Researcher: The target is the sporulation-specific cell division protein SsgB from Streptosporangiales: MSSSGTSITCEVGLQLIVPDRAPVPLVARLDYSVDDPYAIRAAFHVGDDEPVEWIFARELLTVGIIRETGEGDVRIWPSQDGKERMVNIALSSPFGQARFHAQVAPLSEFLHRTYELVPAGQESDYIDIDAEIAEHLS

The starting minibinder is: RRRRRRLTPAQRKVVLKVIKFFLETFPGFDRRTVKKEDFEKLKKEVPAYYKLLFDVAVEKVLKRLSQ

Predicted structure:
Amino acid sequence: MSSSGTSITCEVGLQLIVPDRAPVPLVARLDYSVDDPYAIRAAFHVGDDEPVEWIFARELLTVGIIRETGEGDVRIWPSQDGKERMVNIALSSPFGQARFHAQVAPLSEFLHRTYELVPAGQESDYIDIDAEIAEHLS
Amino acid sequence: RRRRRRLTPAQRKVVLKVIKFFLETFPGFDRRTVKKEDFEKLKKEVPAYYKLLFDVAVEKVLKRLSQ
């Protein structure tokens, strides 16, 4: 896990769940920046092509590790694999669905690091929303 | 101490969506009656990862008008 005073980067192993086949192991690169305090960026390598990028609400991931939650095309829910706490992430579109399975511990540690950088509920203190509103409402 | 950062283009798009909807939907005579609930349909057009930003923008717009 790599960090600076303005960003956190880590790699997390996860499995793509494929119907009627063995799960496919993948590595996701997770990025968080104070410049975009509401969002987590994930990049997945699928085959030899360019990585696929997804953006998740930080709050959605945080809640989804604890209990089933969802917004739009994303569902996140916890599960157990023996003694290992796991999380499931389901992404859907009109053209198909994907489900990922990952250990909670590394995701929880990444989230903890992001909250040390920008506490929950204080995201709006890091970007100048008021200046944009003032520019357009006088 | 910490300094607030300029909005990225994607963040600005969300904030401007709120402002534009407000100005176009509620012409100046009845703006004091506008409520957060009036923005719920518009919120469905915003990416999941910016729905909290949307809520904050709505709150700030409405708070500015109640003064």

Modeller: Every structure and outcome here comes from comparing computed predictions, not from measurement.

Researcher: Does replacing R to N at position 5, L to E at 7, L to P at 52 and V to I at 61 undermine the starting design?

Modeller: Yes, severely in the prediction, so the start stands. The binder's opening loop lets go: position 5 loses a salt bridge to target D35 and backbone hydrogen bonds to Y126 and D128, while position 7 leaves target I127 and I129. Proline may also distort helix 3.

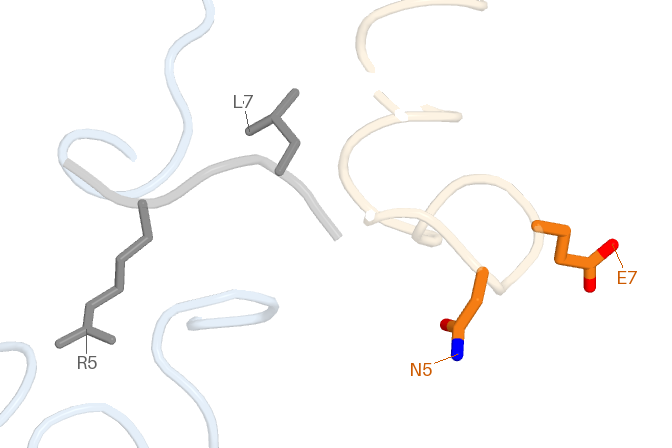
R to N at position 5 and L to E at 7, old binder overlaid on the new pose, with old side chains gray, new ones orange and target residues, otherwise blue, too distant to draw. Each close-up shows one of several predicted models, with close polar atoms joined by dashes; the text goes by what most predictions agree on, which may be fewer bonds.

Researcher: With A to Y at position 48 and R to M at 64, is binding tightened or loosened?

Modeller: Loosened, by the look of the prediction. The binder's loop residue Y48 gains a hydrogen bond to target I55's backbone and broader packing, but M64 in helix 3 loses arginine's hydrogen bond to target L137. Added contacts need not mean a better interface.

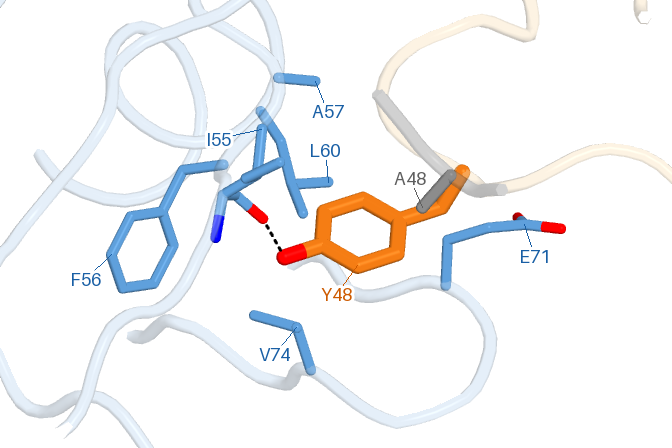
A to Y at position 48, with target I55, F56, A57, L60, E71 and V74.

Researcher: Do R to N at position 3 and K to R at 43 tend to improve or spoil binding?

Modeller: They are predicted to do neither, and are not kept. Binder position 3 only grazes target Y126 either way, and R43 in helix 2 just reaches target E71. Both seem peripheral.

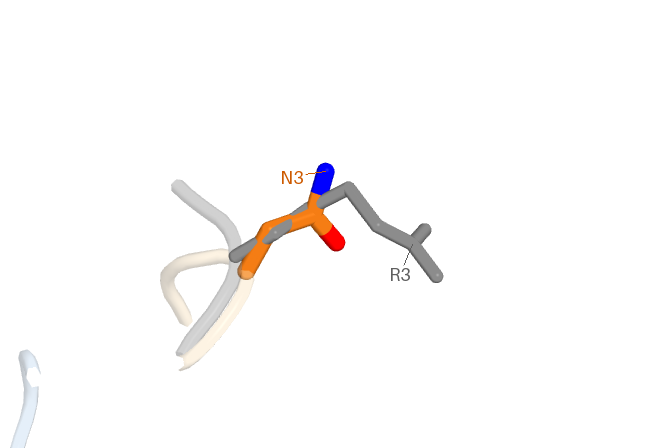
R to N at position 3, with no target residue near enough to draw.

Researcher: Do R to S at position 1, R to K at 4, L to R at 52 and L to M at 53 undermine the design?

Modeller: No, they are predicted to build on it, giving the best design so far. In binder helix 3, R52 still lies against target Y38 and makes a salt bridge with E59, which leucine merely touched. That charge pairing plausibly helps, though it is not isolated. Binder M53 keeps target Y38 but leaves I129, K4 bridges to target D130 but no longer D125, and S1 stays free.

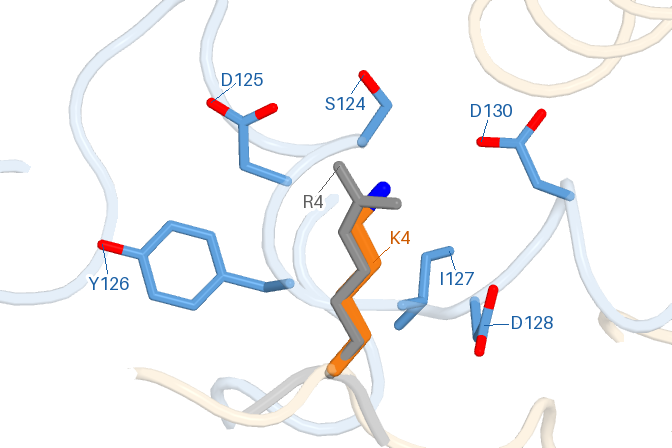
R to K at position 4, with target S124 through D128 and D130.

Researcher: On that design, do K to H at position 4 and Q to A at 11 tighten or loosen binding?

Modeller: They loosen it greatly, as modelled. Histidine, mostly neutral, loses the salt bridge to target D130. In binder helix 1, alanine cannot supply glutamine's hydrogen bonds to target D36 and the D35 backbone.

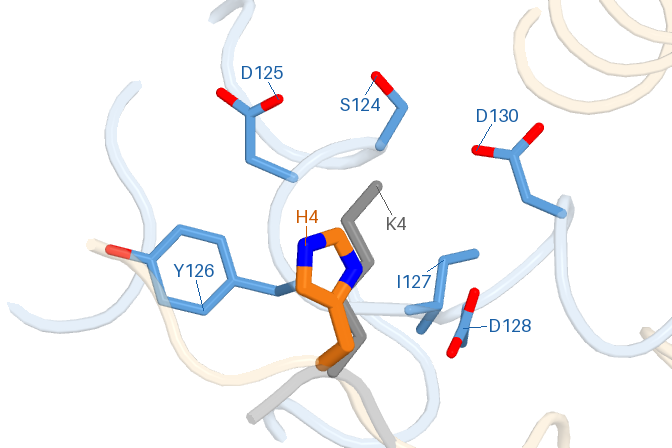
K to H at position 4, with target S124 through D128 and D130.

Researcher: Would R to N at position 12, I to R at 19, Y to W at 49 and V to A at 61 improve or spoil binding?

Modeller: They are expected to spoil it badly. The binder cannot be placed reliably, so only its old contacts offer clues. Binder I19 and V61 covered the nonpolar target residues I133 and L137, which a charge and a shorter side chain may suit poorly. Binder R12 also supplied a salt bridge to target E132.

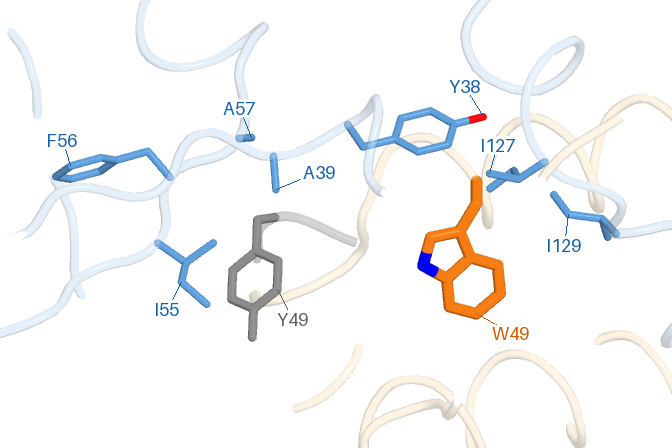
Y to W at position 49, overlaid on the earlier pose, with target residues including A39, I55, F56 and A57.

Researcher: Do R to E at position 5, L to F at 23, M to Y at 53 and V to L at 61 undermine the best design so far?

Modeller: Yes, heavily, with no dependable complex predicted. Binder R5 paired with target D35, which glutamate would probably repel. The other replacements enlarge side chains that rested on target Y38, I133 or L137, possibly crowding them.

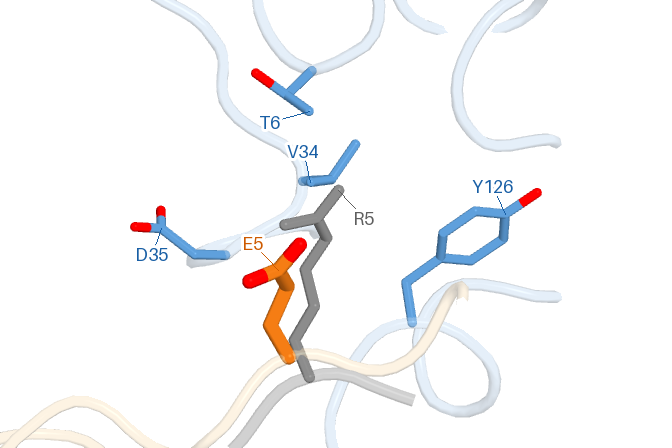
R to E at position 5, with target T6, V34, D35 and Y126.

Researcher: With L to V at position 23 and R to Y at 64, is binding tightened or loosened?

Modeller: Seemingly neither in the prediction, so neither is kept. The shorter binder V23 nearly loses target L137. Binder Y64 trades a hydrogen bond for packing across target I133, A134 and L137, perhaps balancing the losses.

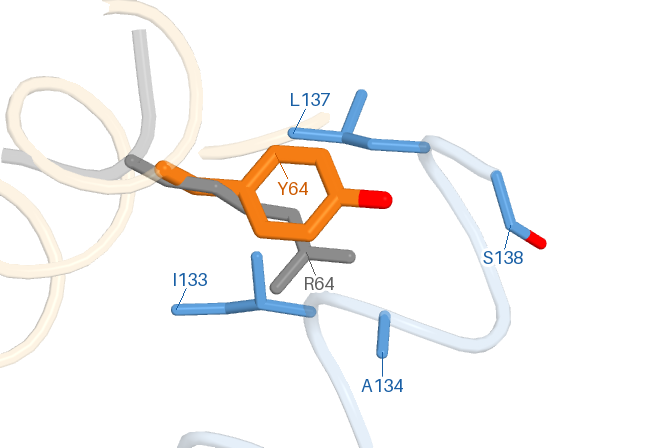
R to Y at position 64, with target I133, A134, L137 and S138.

Researcher: Do R to Y at position 2, K to R at 4, R to N at 12 and A to V at 48 improve or spoil binding?

Modeller: They tend to spoil predicted binding. Binder N12 still touches target E132 but lacks the charge for a salt bridge. Binder Y2 leaves target Y126, and R4 keeps its bridge to target D130 with less packing. Any of these could contribute.

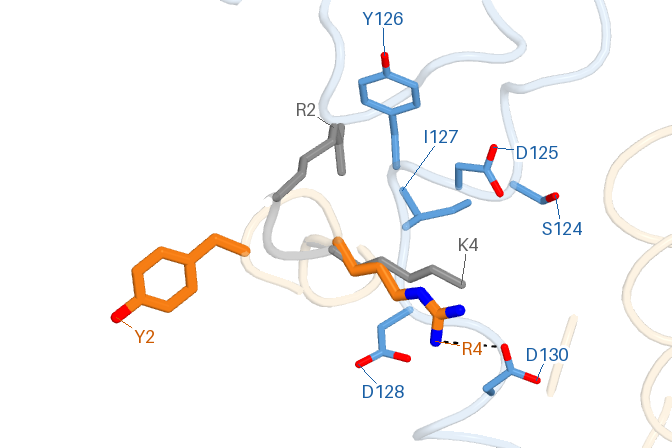
K to R at position 4 and R to Y at 2, with target S124 through D128 and D130.

Researcher: Do K to N at position 4, V to Y at 15, L to Y at 16 and V to Y at 56 undermine the design?

Modeller: Yes, the prediction is far worse and the binder's placement uncertain. Its V15 and L16 lay along the target helix carrying I129, E132 and H136, where tyrosines may not fit. Asparagine also removes the charge that paired with target D130.

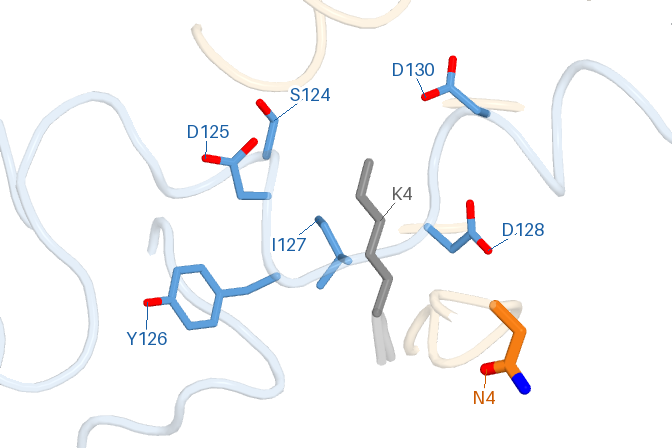
K to N at position 4, overlaid on the earlier pose, with target S124 through D128 and D130.

Researcher: With L to T at position 16 and M to W at 53, is binding tightened or loosened?

Modeller: Much loosened, as computed, with no trustworthy arrangement. Tryptophan may be too bulky where methionine met target Y38. Threonine, shorter and less helix-friendly than leucine, could also weaken the contact with target H136.

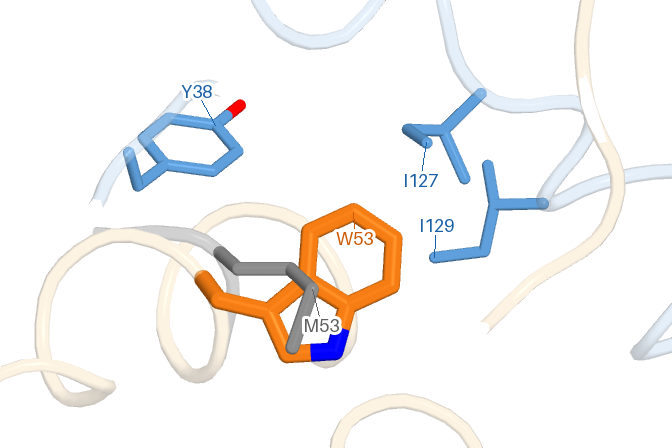
M to W at position 53, with target Y38, I127 and I129.

Researcher: Would V to H at position 15 and Y to M at 49 improve or spoil binding?

Modeller: They are predicted to spoil it greatly, leaving the docking unresolved. The binder's Y49 spanned target A39, I55, F56 and A57, a strand surface that flexible methionine may cover less well. Histidine brings polar bulk to where valine met target I129.

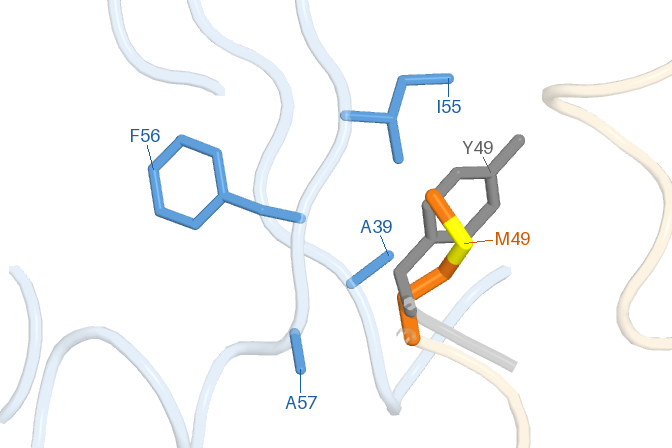
Y to M at position 49, with target A39, I55, F56 and A57.

Researcher: Do R to L at position 2, Q to K at 11, A to I at 48 and R to E at 52 undermine the design?

Modeller: Yes, sharply, and no convincing complex is predicted. Binder E52 would put a negative charge where arginine paired with target E59. Lysine may also fail to reproduce glutamine's hydrogen bonds, despite the acidic target D35 and D36 nearby.

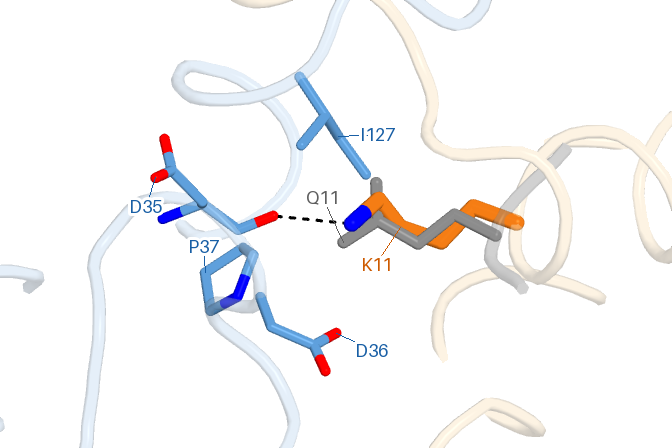
Q to K at position 11, with target D35, D36, P37 and I127.

Researcher: With F to L at position 22 and A to P at 48, is binding tightened or loosened?

Modeller: Tightened, according to the prediction, making this variant the best design so far. In binder helix 1, L22 reaches target L137, whereas phenylalanine had no lasting contact. Proline touches target E71 as alanine did, and may stiffen the binder loop carrying Y49 and Y50. Either replacement could be responsible.

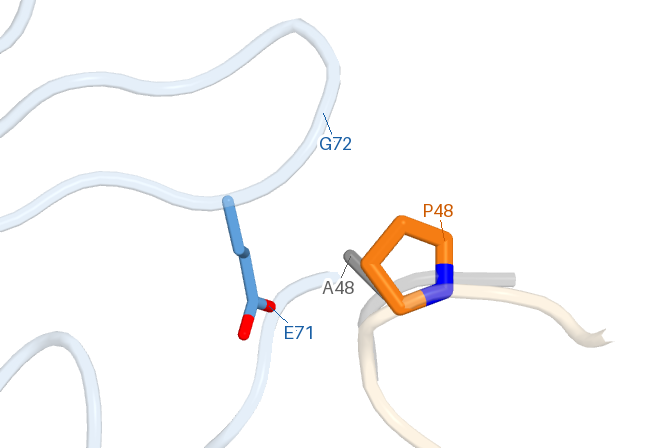
A to P at position 48, with target E71 and G72.

Researcher: From there, do R to Y at position 2, K to E at 4, Q to A at 11 and L to H at 16 improve or spoil binding?

Modeller: They spoil modelled binding severely. Binder positions 2 and 4 lose salt bridges to target D128 and D130, and position 11 loses its hydrogen bonds. A new hydrogen bond from binder H16 to target H136 apparently cannot compensate.

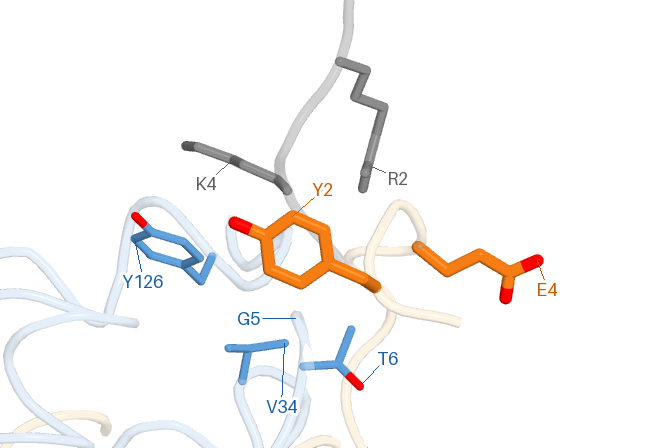
K to E at position 4 and R to Y at 2, old binder overlaid on the new pose, with target G5, T6, V34 and Y126.

Researcher: Do Q to N at position 11, Y to R at 50, R to T at 52 and K to E at 60 undermine the best design so far?

Modeller: Yes, by a wide predicted margin. Binder helix 3 loses its salt bridges to target E59 and D130, and E60 now faces the latter with a like charge. Binder R50 pairs with target D36 but sits near the target's positive R41, while the shorter N11 bonds only to target D36. Mismatched charges probably contribute.

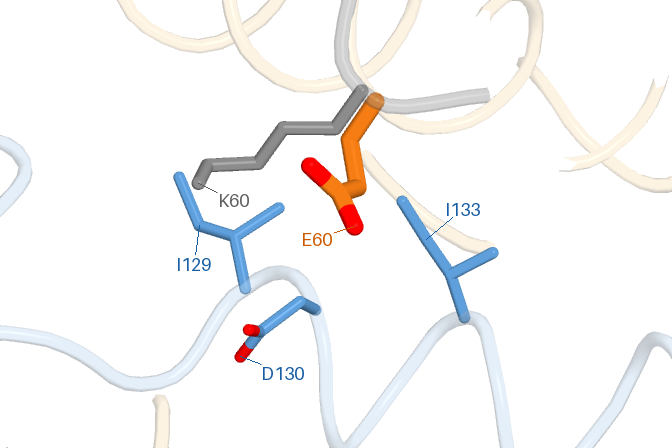
K to E at position 60, with target I129, D130 and I133.

Researcher: With R to P at position 2, K to R at 4, F to E at 39 and F to L at 54, is binding tightened or loosened?

Modeller: Loosened, as predicted. The binder's opening loop loses its salt bridges to target D128 and D130. Binder positions 39 and 54, in helices 2 and 3, stay off the target, so contacts do not explain any part they play.

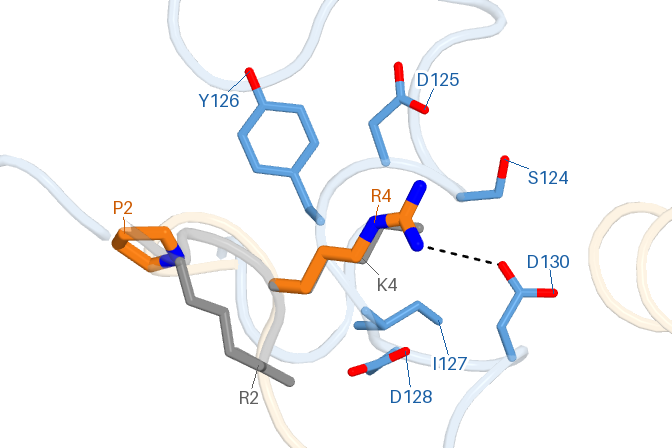
K to R at position 4 and R to P at 2, with target S124 through D128 and D130.

Researcher: Which design is best overall?

Modeller: The one carrying R to S at position 1, R to K at 4, F to L at 22, A to P at 48, L to R at 52 and L to M at 53. It is predicted to be far better than the start, with a confident interface: SRRKRRLTPAQRKVVLKVIKFLLETFPGFDRRTVKKEDFEKLKKEVPPYYKRMFDVAVEKVLKRLSQ

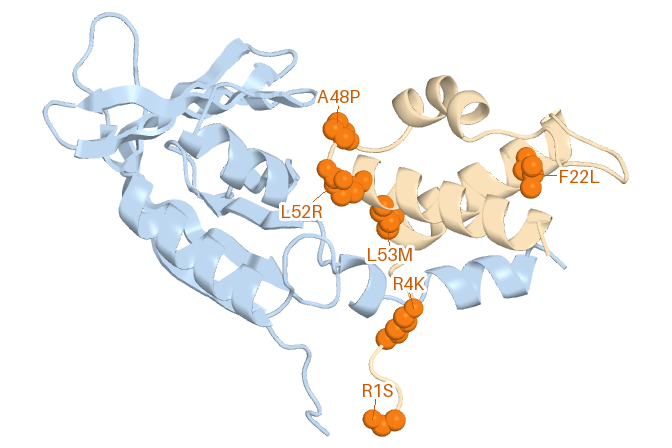
The whole final complex, target pale blue and binder pale orange, with side chains that differ from the start as orange spheres.

Researcher: What does this target want from a binder?

Modeller: The predictions favor positive side chains facing its acidic surface: binder R2, R5, R12 and R52 pair with target D128, D35, E132 and E59 respectively, and binder K4 and K60 share target D130. They also favor hydrogen bonds from binder Q11 and Y50 to target D36.

Nonpolar packing carries the rest. Binder L7 meets target I127 and I129, while moderately sized side chains at binder positions 15, 16, 19, 22 and 61 line the target from E132 to L137. The binder's aromatic Y49, beside P48, covers target I55 to A57, and its M53 rests on target Y38.

Since replacements always come in groups, the cautions are inferences: avoid acidic residues at binder positions 4, 5, 7, 52 and 60, bulky rings at 15 and 53, and replacing Q11 or Y49.